Biochemist: The target is a ParB N-terminal domain-containing protein from Burkholderia.

Target sequence: MCNTCARIVETIAGWRVREHPPAGSTNNAERRERRMRGMRLARRTVERRDMNAEIHRRADAANPSVVLLPPDILRPTEEILASRFREVSERLFAAGVWQEPILVEQASLVVMDGHHRRAFALANGFARVPCVLLSYAEVSVESRREDQCVTPHEVIARGLEGRLYPAKSTRHIIPGSARISCHFPLERLRYS

Starting minibinder: NKFGLLLYLYAVLASGSPRERRRVKRYMRRLKRAKSDAEGFRVMREFAELREREKKRDDDDDDE

A model of the two together, with the target as the first chain:
């Protein structure tokens, strides 16, 4: 692997770290957290109204449960793999349409399934991604590894704190009624 | 924004054979010359479709 390739691979790996605040932001983490929380509450109210109106205009009538959200408000809980990012990107580019919504916990906005699709959207500057909002009342989660504590509470805590599990640590068991497909042309998702 | 498109191509370049690397470099040149985001995405779709065709279903080497 040449030096240029190594730098690009490190950039992809760095997204695992950049999906939560950098270490430097801990200098005033508590103060920034309060400020960010206050801004987030006010923005969330305005953005929620605007997003609800847009969702109703853009949602497929056959798929009313799919909502369009900015990918940067979603909180990852697992690191990604460069090889899977490549595979997911190839599938999305070749199809030209987004068919599998990201599965998201409704209160915390942590990602249950779709970490590599979230990374694809961020890397390519997508304004919105299709999501299905779920709760751990409907979804269970288990560990893929013997050495990991995986519970709904721990998953949410890690997402809120930016403490990602290693890749392939969690398995969410999703009810069939929540496994919804969609058909959004990628062009429509890049712009507001 | 060509950054994410180039990241994908560099990931393919890093794992590719010499033949695949040469093809990726041709697509990288085309991407750099693209005049719009829409053109850039068309270049990427063409490349990704080519790679999907090369994953032949009739040759089930994955059955091992």

Every structure and binding effect we discuss is a prediction, and none is measured. How do you rate changing the binder's alanine 14 to valine?

Structural biologist: Harmful, most likely. Ala14, in the binder's first helix, has no steady contact with the target, yet with valine the binder's placement becomes uncertain. The contacts don't explain why.

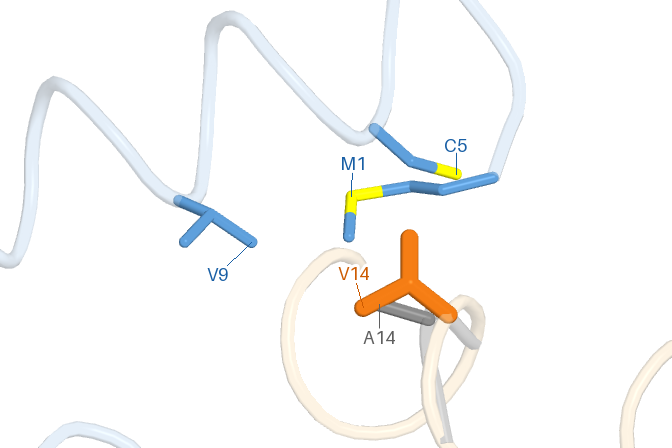
Alanine 14 to valine, overlaid on the earlier pose near target Met1, Cys5 and Val9, with the old side chain gray, the new orange and target residues blue. Throughout, dashed lines are the polar contacts of just the one model drawn; the discussion ignores those that don't recur across predictions.

Biochemist: What does phenylalanine 41 to tryptophan do to affinity?

Structural biologist: Lowers it, by prediction. Phe41, in the third helix, sits against the target's Phe93, Phe126 and Arg190. Tryptophan yields no reliable complex, perhaps because its double ring is too large there.

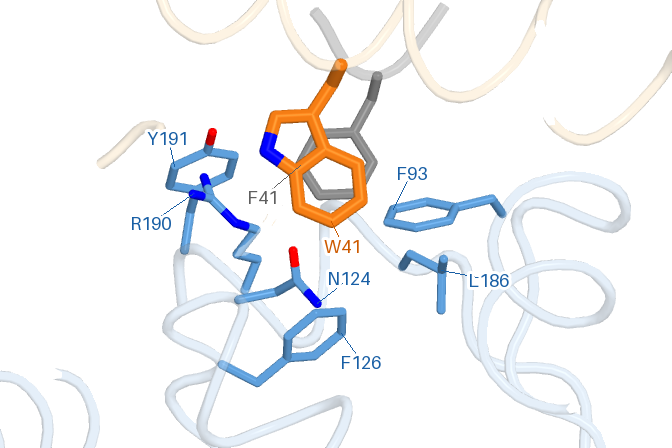
Phenylalanine 41 to tryptophan, with target Phe93, Phe126 and Arg190.

Biochemist: Arginine 45 to phenylalanine: stronger binder, weaker, or no change?

Structural biologist: Much weaker, as modelled. Arg45 lies along the target's Phe93 and Ala94 and hydrogen-bonds to the backbone of Ala94 and Ala95, where a helix ends. Phenylalanine cannot donate those bonds, which may be why no clear binding mode emerges.

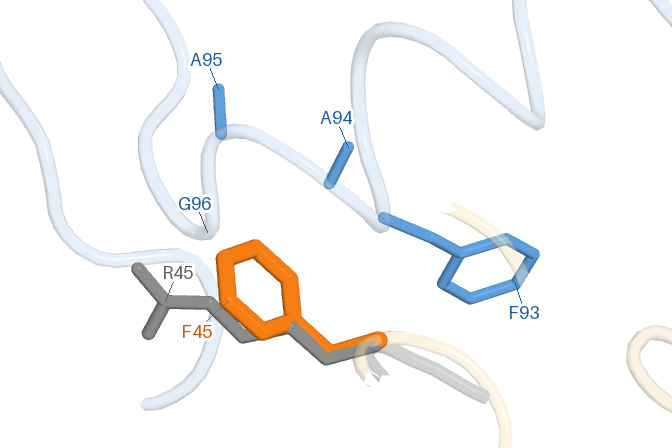
Arginine 45 to phenylalanine, overlaid on the earlier pose by target Phe93, Ala94 and Ala95.

Biochemist: How would you rate glutamate 49 to glutamine?

Structural biologist: Beneficial, most likely. Glu49 only rests against the target's Ala94. Glutamine keeps that contact and adds a hydrogen bond to Ala94's backbone, plausibly because an amide can donate where a carboxylate cannot. The binder's Leu7 also trades target Ile8 for Phe85. This becomes the current lead.

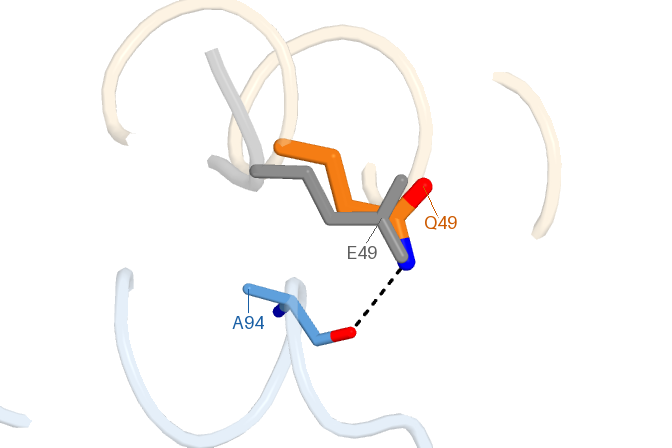
Glutamate 49 to glutamine, beside target Ala94.

Biochemist: Tell me what leucine 7 to tyrosine plus arginine 51 to tyrosine does to affinity.

Structural biologist: It falls sharply in the prediction. Leu7 nestles among the target's Ile12, Trp15, Phe85 and Ala123, while Arg51 forms a salt bridge with target Glu90. The variant has no dependable placement. Crowding or the missing charge could be responsible, and this design cannot separate them.

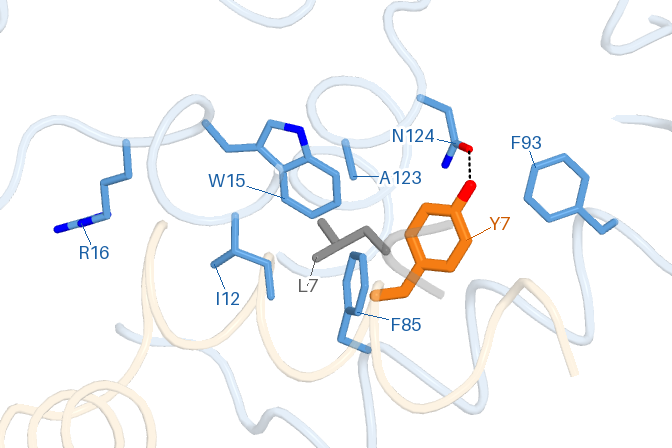
Leucine 7 to tyrosine, among target Ile12, Trp15, Phe85 and Ala123.

Biochemist: Leucine 5 to threonine with alanine 48 to tyrosine: stronger, weaker or unchanged?

Structural biologist: Predicted to be far weaker, with a different binding arrangement. Leu5 touches the target's Phe93 and hydrogen-bonds through its backbone to Asn124; Thr5 meets target Ile12 instead. Ala48 fits against target Glu90, Phe93 and Ala94, and tyrosine keeps only the first two. Its bulk may displace the helix, though either change could contribute.

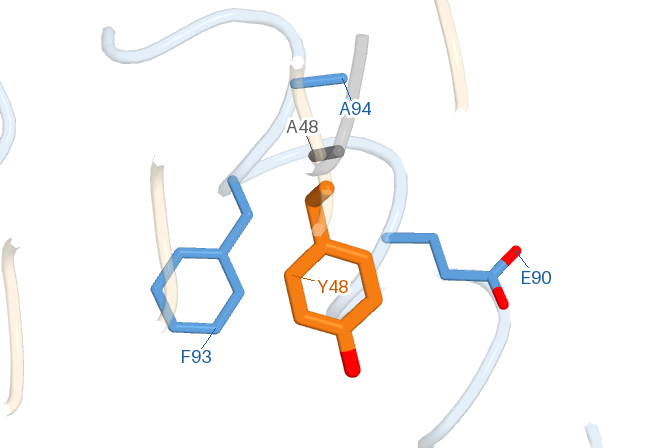
Alanine 48 to tyrosine, facing target Glu90, Phe93 and Ala94.

Biochemist: Rate arginine 51 to tryptophan on its own.

Structural biologist: Very harmful, most likely, and the binding mode is left unresolved. Arg51 sits near the target's like-charged Arg86, but its salt bridge to Glu90 apparently matters more. Both aromatic replacements remove that pairing, so the earlier loss need not come from Tyr7.

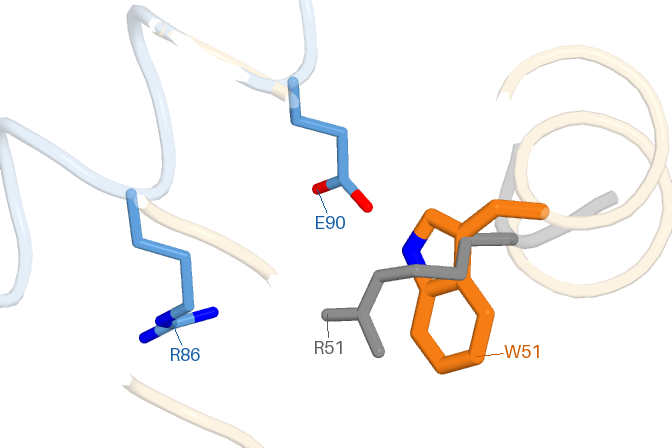
Arginine 51 to tryptophan, overlaid on the earlier pose near target Arg86 and Glu90.

Biochemist: What happens to affinity with phenylalanine 41 to tyrosine?

Structural biologist: A steep predicted drop. In the current lead, Phe41 is surrounded by the target's Phe93, Phe126, Leu186 and Arg190. One added hydroxyl leaves no convincing complex, suggesting little tolerance for extra length or polarity.

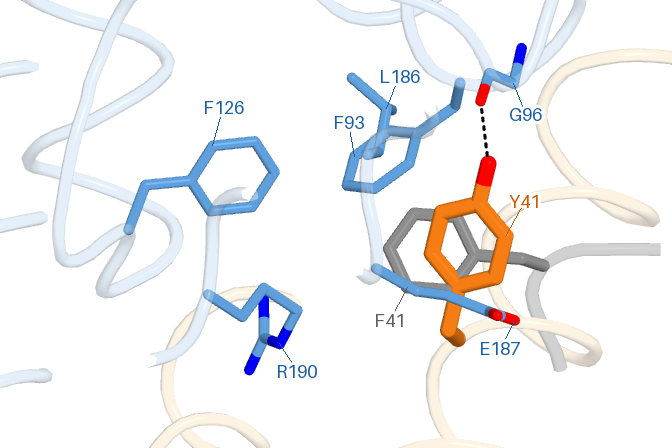
Phenylalanine 41 to tyrosine, among target Phe93, Phe126, Leu186 and Arg190.

Biochemist: Where do you put alanine 11 to serine with phenylalanine 41 to aspartate?

Structural biologist: With the much weaker binders, by prediction, and its placement is uncertain. Ala11 only grazes the target's Arg86, whereas aspartate puts a charge where Phe41 meets largely hydrophobic neighbors. I suspect the aspartate, but serine is not tested alone.

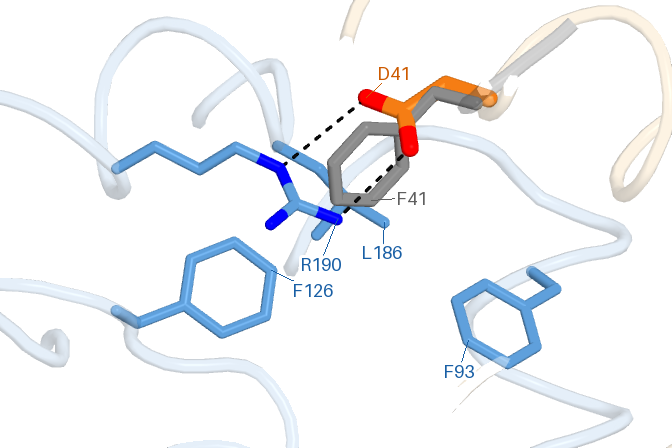
Phenylalanine 41 to aspartate, with target Phe93, Phe126, Leu186 and Arg190.

Biochemist: How do you rate alanine 11 to leucine with aspartate 37 to tryptophan?

Structural biologist: Highly beneficial, most likely. Leu11 reaches the target's Phe85 and Arg86, where alanine hardly made contact. Asp37 has a salt bridge to target Arg190 and a hydrogen bond to Tyr191; tryptophan gives these up to lie against Phe126 and Arg190. The binder's Phe41 leaves those two and gains target Gly96. Burying more surface probably outweighs the lost polar bonds, though the credit can't be divided. Both changes enter the current lead.

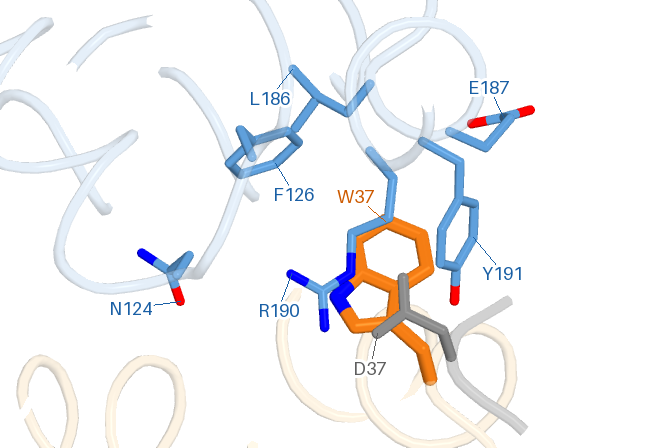
Aspartate 37 to tryptophan, near target Phe126, Arg190 and Tyr191.

Biochemist: What do serine 15 to tyrosine and tryptophan 37 to isoleucine together do to affinity?

Structural biologist: Lower it greatly, as computed. Ser15 hydrogen-bonds to the target's Arg86, which tyrosine merely brushes. Ile37 loses target Phe126 and only skims Arg190 and Tyr191, while the binder's Phe41 returns to its former partners. Either loss could matter, but isoleucine seems a poor substitute for a broad ring.

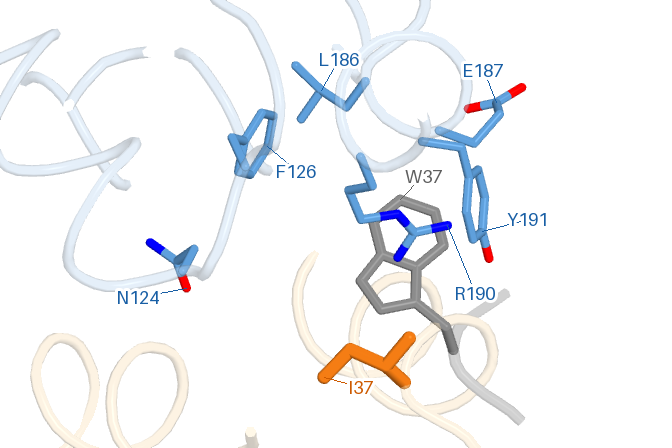
Tryptophan 37 to isoleucine, near target Phe126, Arg190 and Tyr191.

Biochemist: Leucine 13 to methionine with methionine 44 to isoleucine: stronger, weaker or the same?

Structural biologist: Stronger, in the model. Neither residue at 13 steadily touches the target, and both at 44 contact its Phe93, so local contacts don't explain the gain. Elsewhere, Trp37 gains packing and a hydrogen bond with target Asn124, Phe41 picks up target Glu187, and Leu5 loses its backbone bond to Asn124. The helices may settle differently. This pair joins the current lead.

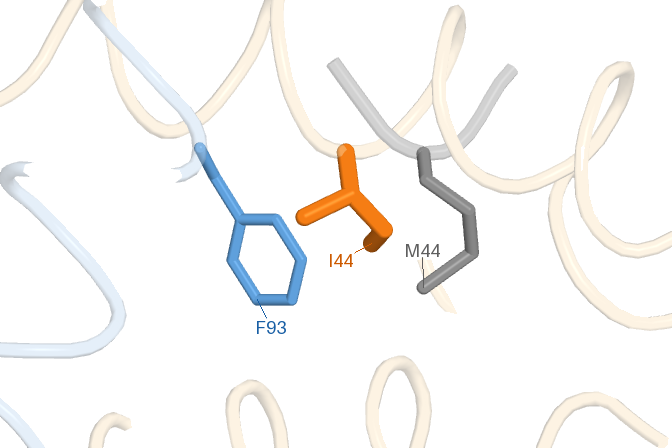
Methionine 44 to isoleucine, against target Phe93.

Biochemist: Rate tryptophan 37 to glutamate with phenylalanine 41 to arginine.

Structural biologist: Severely harmful, most likely. Trp37 spans the target's Asn124, Phe126, Glu187 and Arg190, but glutamate scarcely reaches Arg190. Arg41 abandons target Phe93, Leu186 and Glu187 and ends up beside the like-charged Arg190. The binder shifts, and its Arg45 loses packing against Phe93 and Ala94. Charges seem unable to replace these two rings.

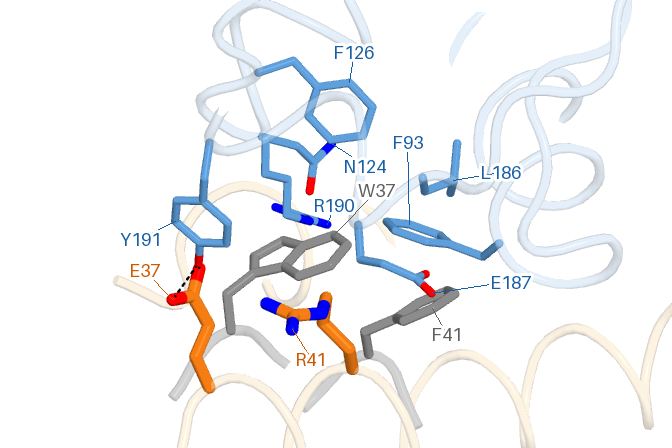
Tryptophan 37 to glutamate and phenylalanine 41 to arginine, with target Phe93, Phe126, Glu187 and Arg190.

Biochemist: And affinity with tyrosine 10 to glutamine plus glutamate 52 to glutamine?

Structural biologist: Expected to stay about the same. Tyr10 rests on the target's Cys5, while glutamine only glances off Cys5 and Ile8. Gln52 keeps target Ala94 but loses both the contact and the charge repulsion with Glu90. The effects may be small or may cancel. The current lead stands.

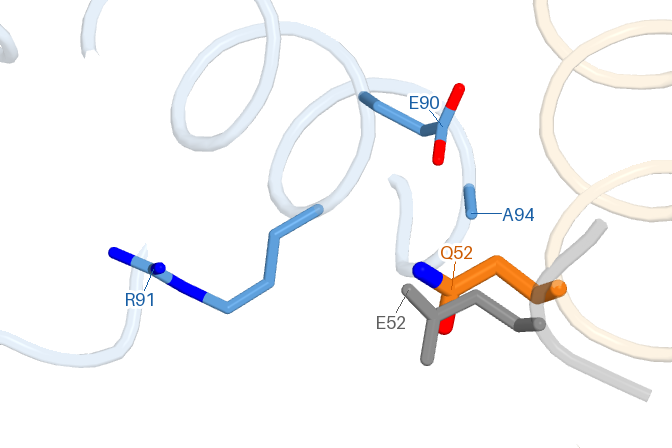
Glutamate 52 to glutamine, near target Glu90 and Ala94.

Biochemist: Which bin for phenylalanine 3 to glutamine: stronger, weaker or no change?

Structural biologist: No real predicted change, so it isn't kept. Phe3 covers the target's Ile8, Ile12 and Ala123, and glutamine just brushes the latter two. The binder's Tyr8 also loses target Ser89, and Trp37 its packing on Asn124. These contacts apparently contribute little.

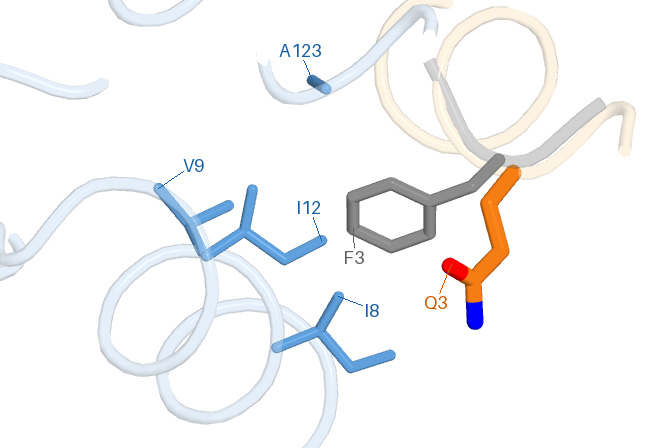
Phenylalanine 3 to glutamine, by target Ile8, Ile12 and Ala123.

Biochemist: How do you rate alanine 14 to isoleucine?

Structural biologist: Neutral, most likely, and not carried forward. Ala14 now grazes the target's Met1, and isoleucine adds only a faint touch on Val9. Valine's earlier penalty is therefore hard to blame on size or branching alone, although it arose in a different background.

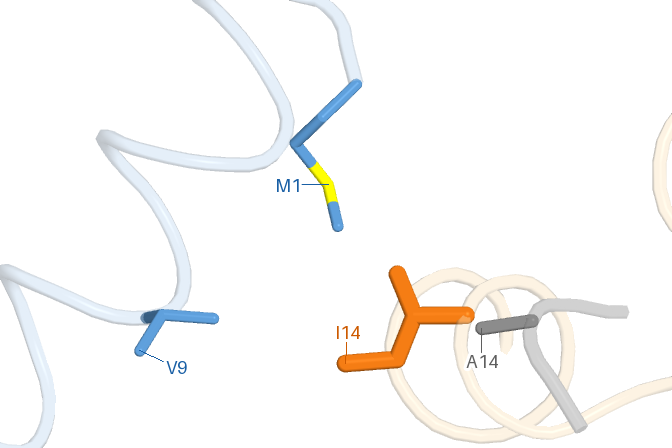
Alanine 14 to isoleucine, near target Met1 and Val9.

Biochemist: Tell me what tyrosine 8 to alanine with arginine 45 to tyrosine does to affinity.

Structural biologist: Cuts it heavily, by prediction, leaving no trustworthy complex. Tyr8 stretches across the target's Arg86, Ser89, Glu90 and Phe93 and hydrogen-bonds to Glu90, which alanine cannot match. Tyrosine at 45 is unlikely to reproduce arginine's backbone bonds. Since a ring there is already costly alone, Tyr8's share is unknown.

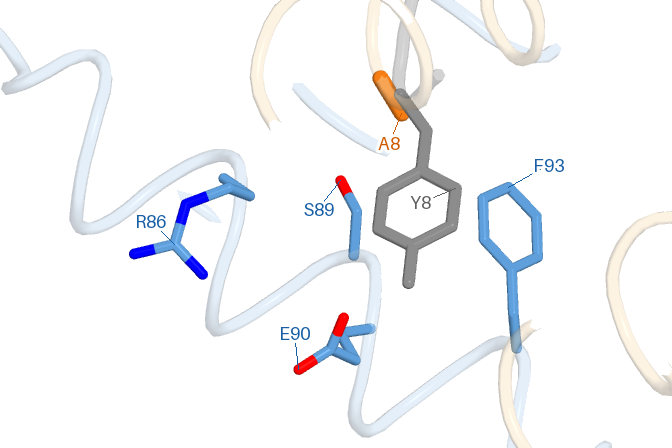
Tyrosine 8 to alanine, overlaid on the earlier pose by target Arg86, Ser89, Glu90 and Phe93.

Biochemist: Arginine 42 to aspartate: stronger, weaker or unchanged?

Structural biologist: Essentially unchanged, as computed. Arg42 has only marginal contact with the target's Glu187, and aspartate has no steady partner. The position seems too peripheral for charge reversal to matter, and the current lead stays.

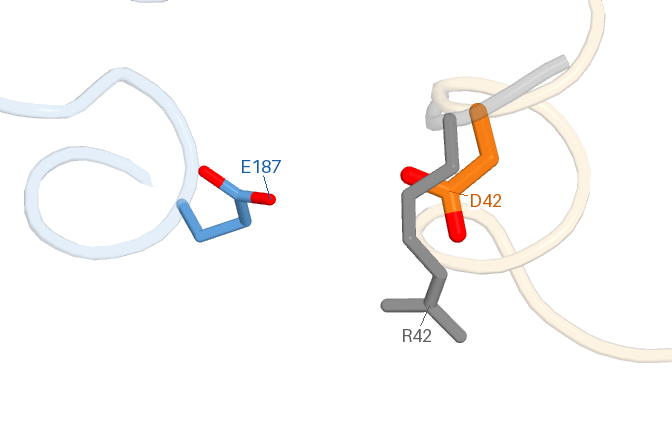
Arginine 42 to aspartate, near target Glu187.

Biochemist: Which design is best overall?

Structural biologist: The one carrying Leu11, Met13, Trp37, Ile44 and Gln49. It is predicted to bind far better than the start, with a confidently modelled interface.

Its sequence: NKFGLLLYLYLVMASGSPRERRRVKRYMRRLKRAKSWAEGFRVIREFAQLREREKKRDDDDDDE

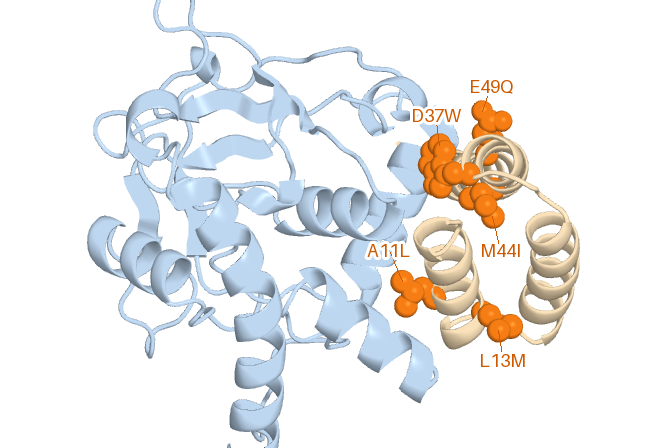
The final complex, with the target pale blue, the binder pale orange and side chains that differ from the start as orange spheres.

Biochemist: So what does this target want from a binder?

Structural biologist: The predictions favor hydrophobic cover for the target's Phe93, supplied by the binder's Leu5, Tyr8, Phe41, Ile44 and small Ala48. They also favor leucine at 11 against target Phe85 and Arg86, paired with a broad tryptophan at 37 against Phe126 and Arg190.

Around that core, they favor hydrogen-bond donors, Arg45 and Gln49, for the target's backbone at Ala94 and, for Arg45, Ala95. Target Glu90 takes a salt bridge from Arg51 and a hydrogen bond from Tyr8.

They argue against rings at binder positions 45 and 51, and against enlarging Phe41 or adding a hydroxyl to it. On evidence from paired changes only, they also disfavor charge at 41, bulk at 48 and shrinking Trp37. Positions 3, 10, 42 and 52 appear more forgiving.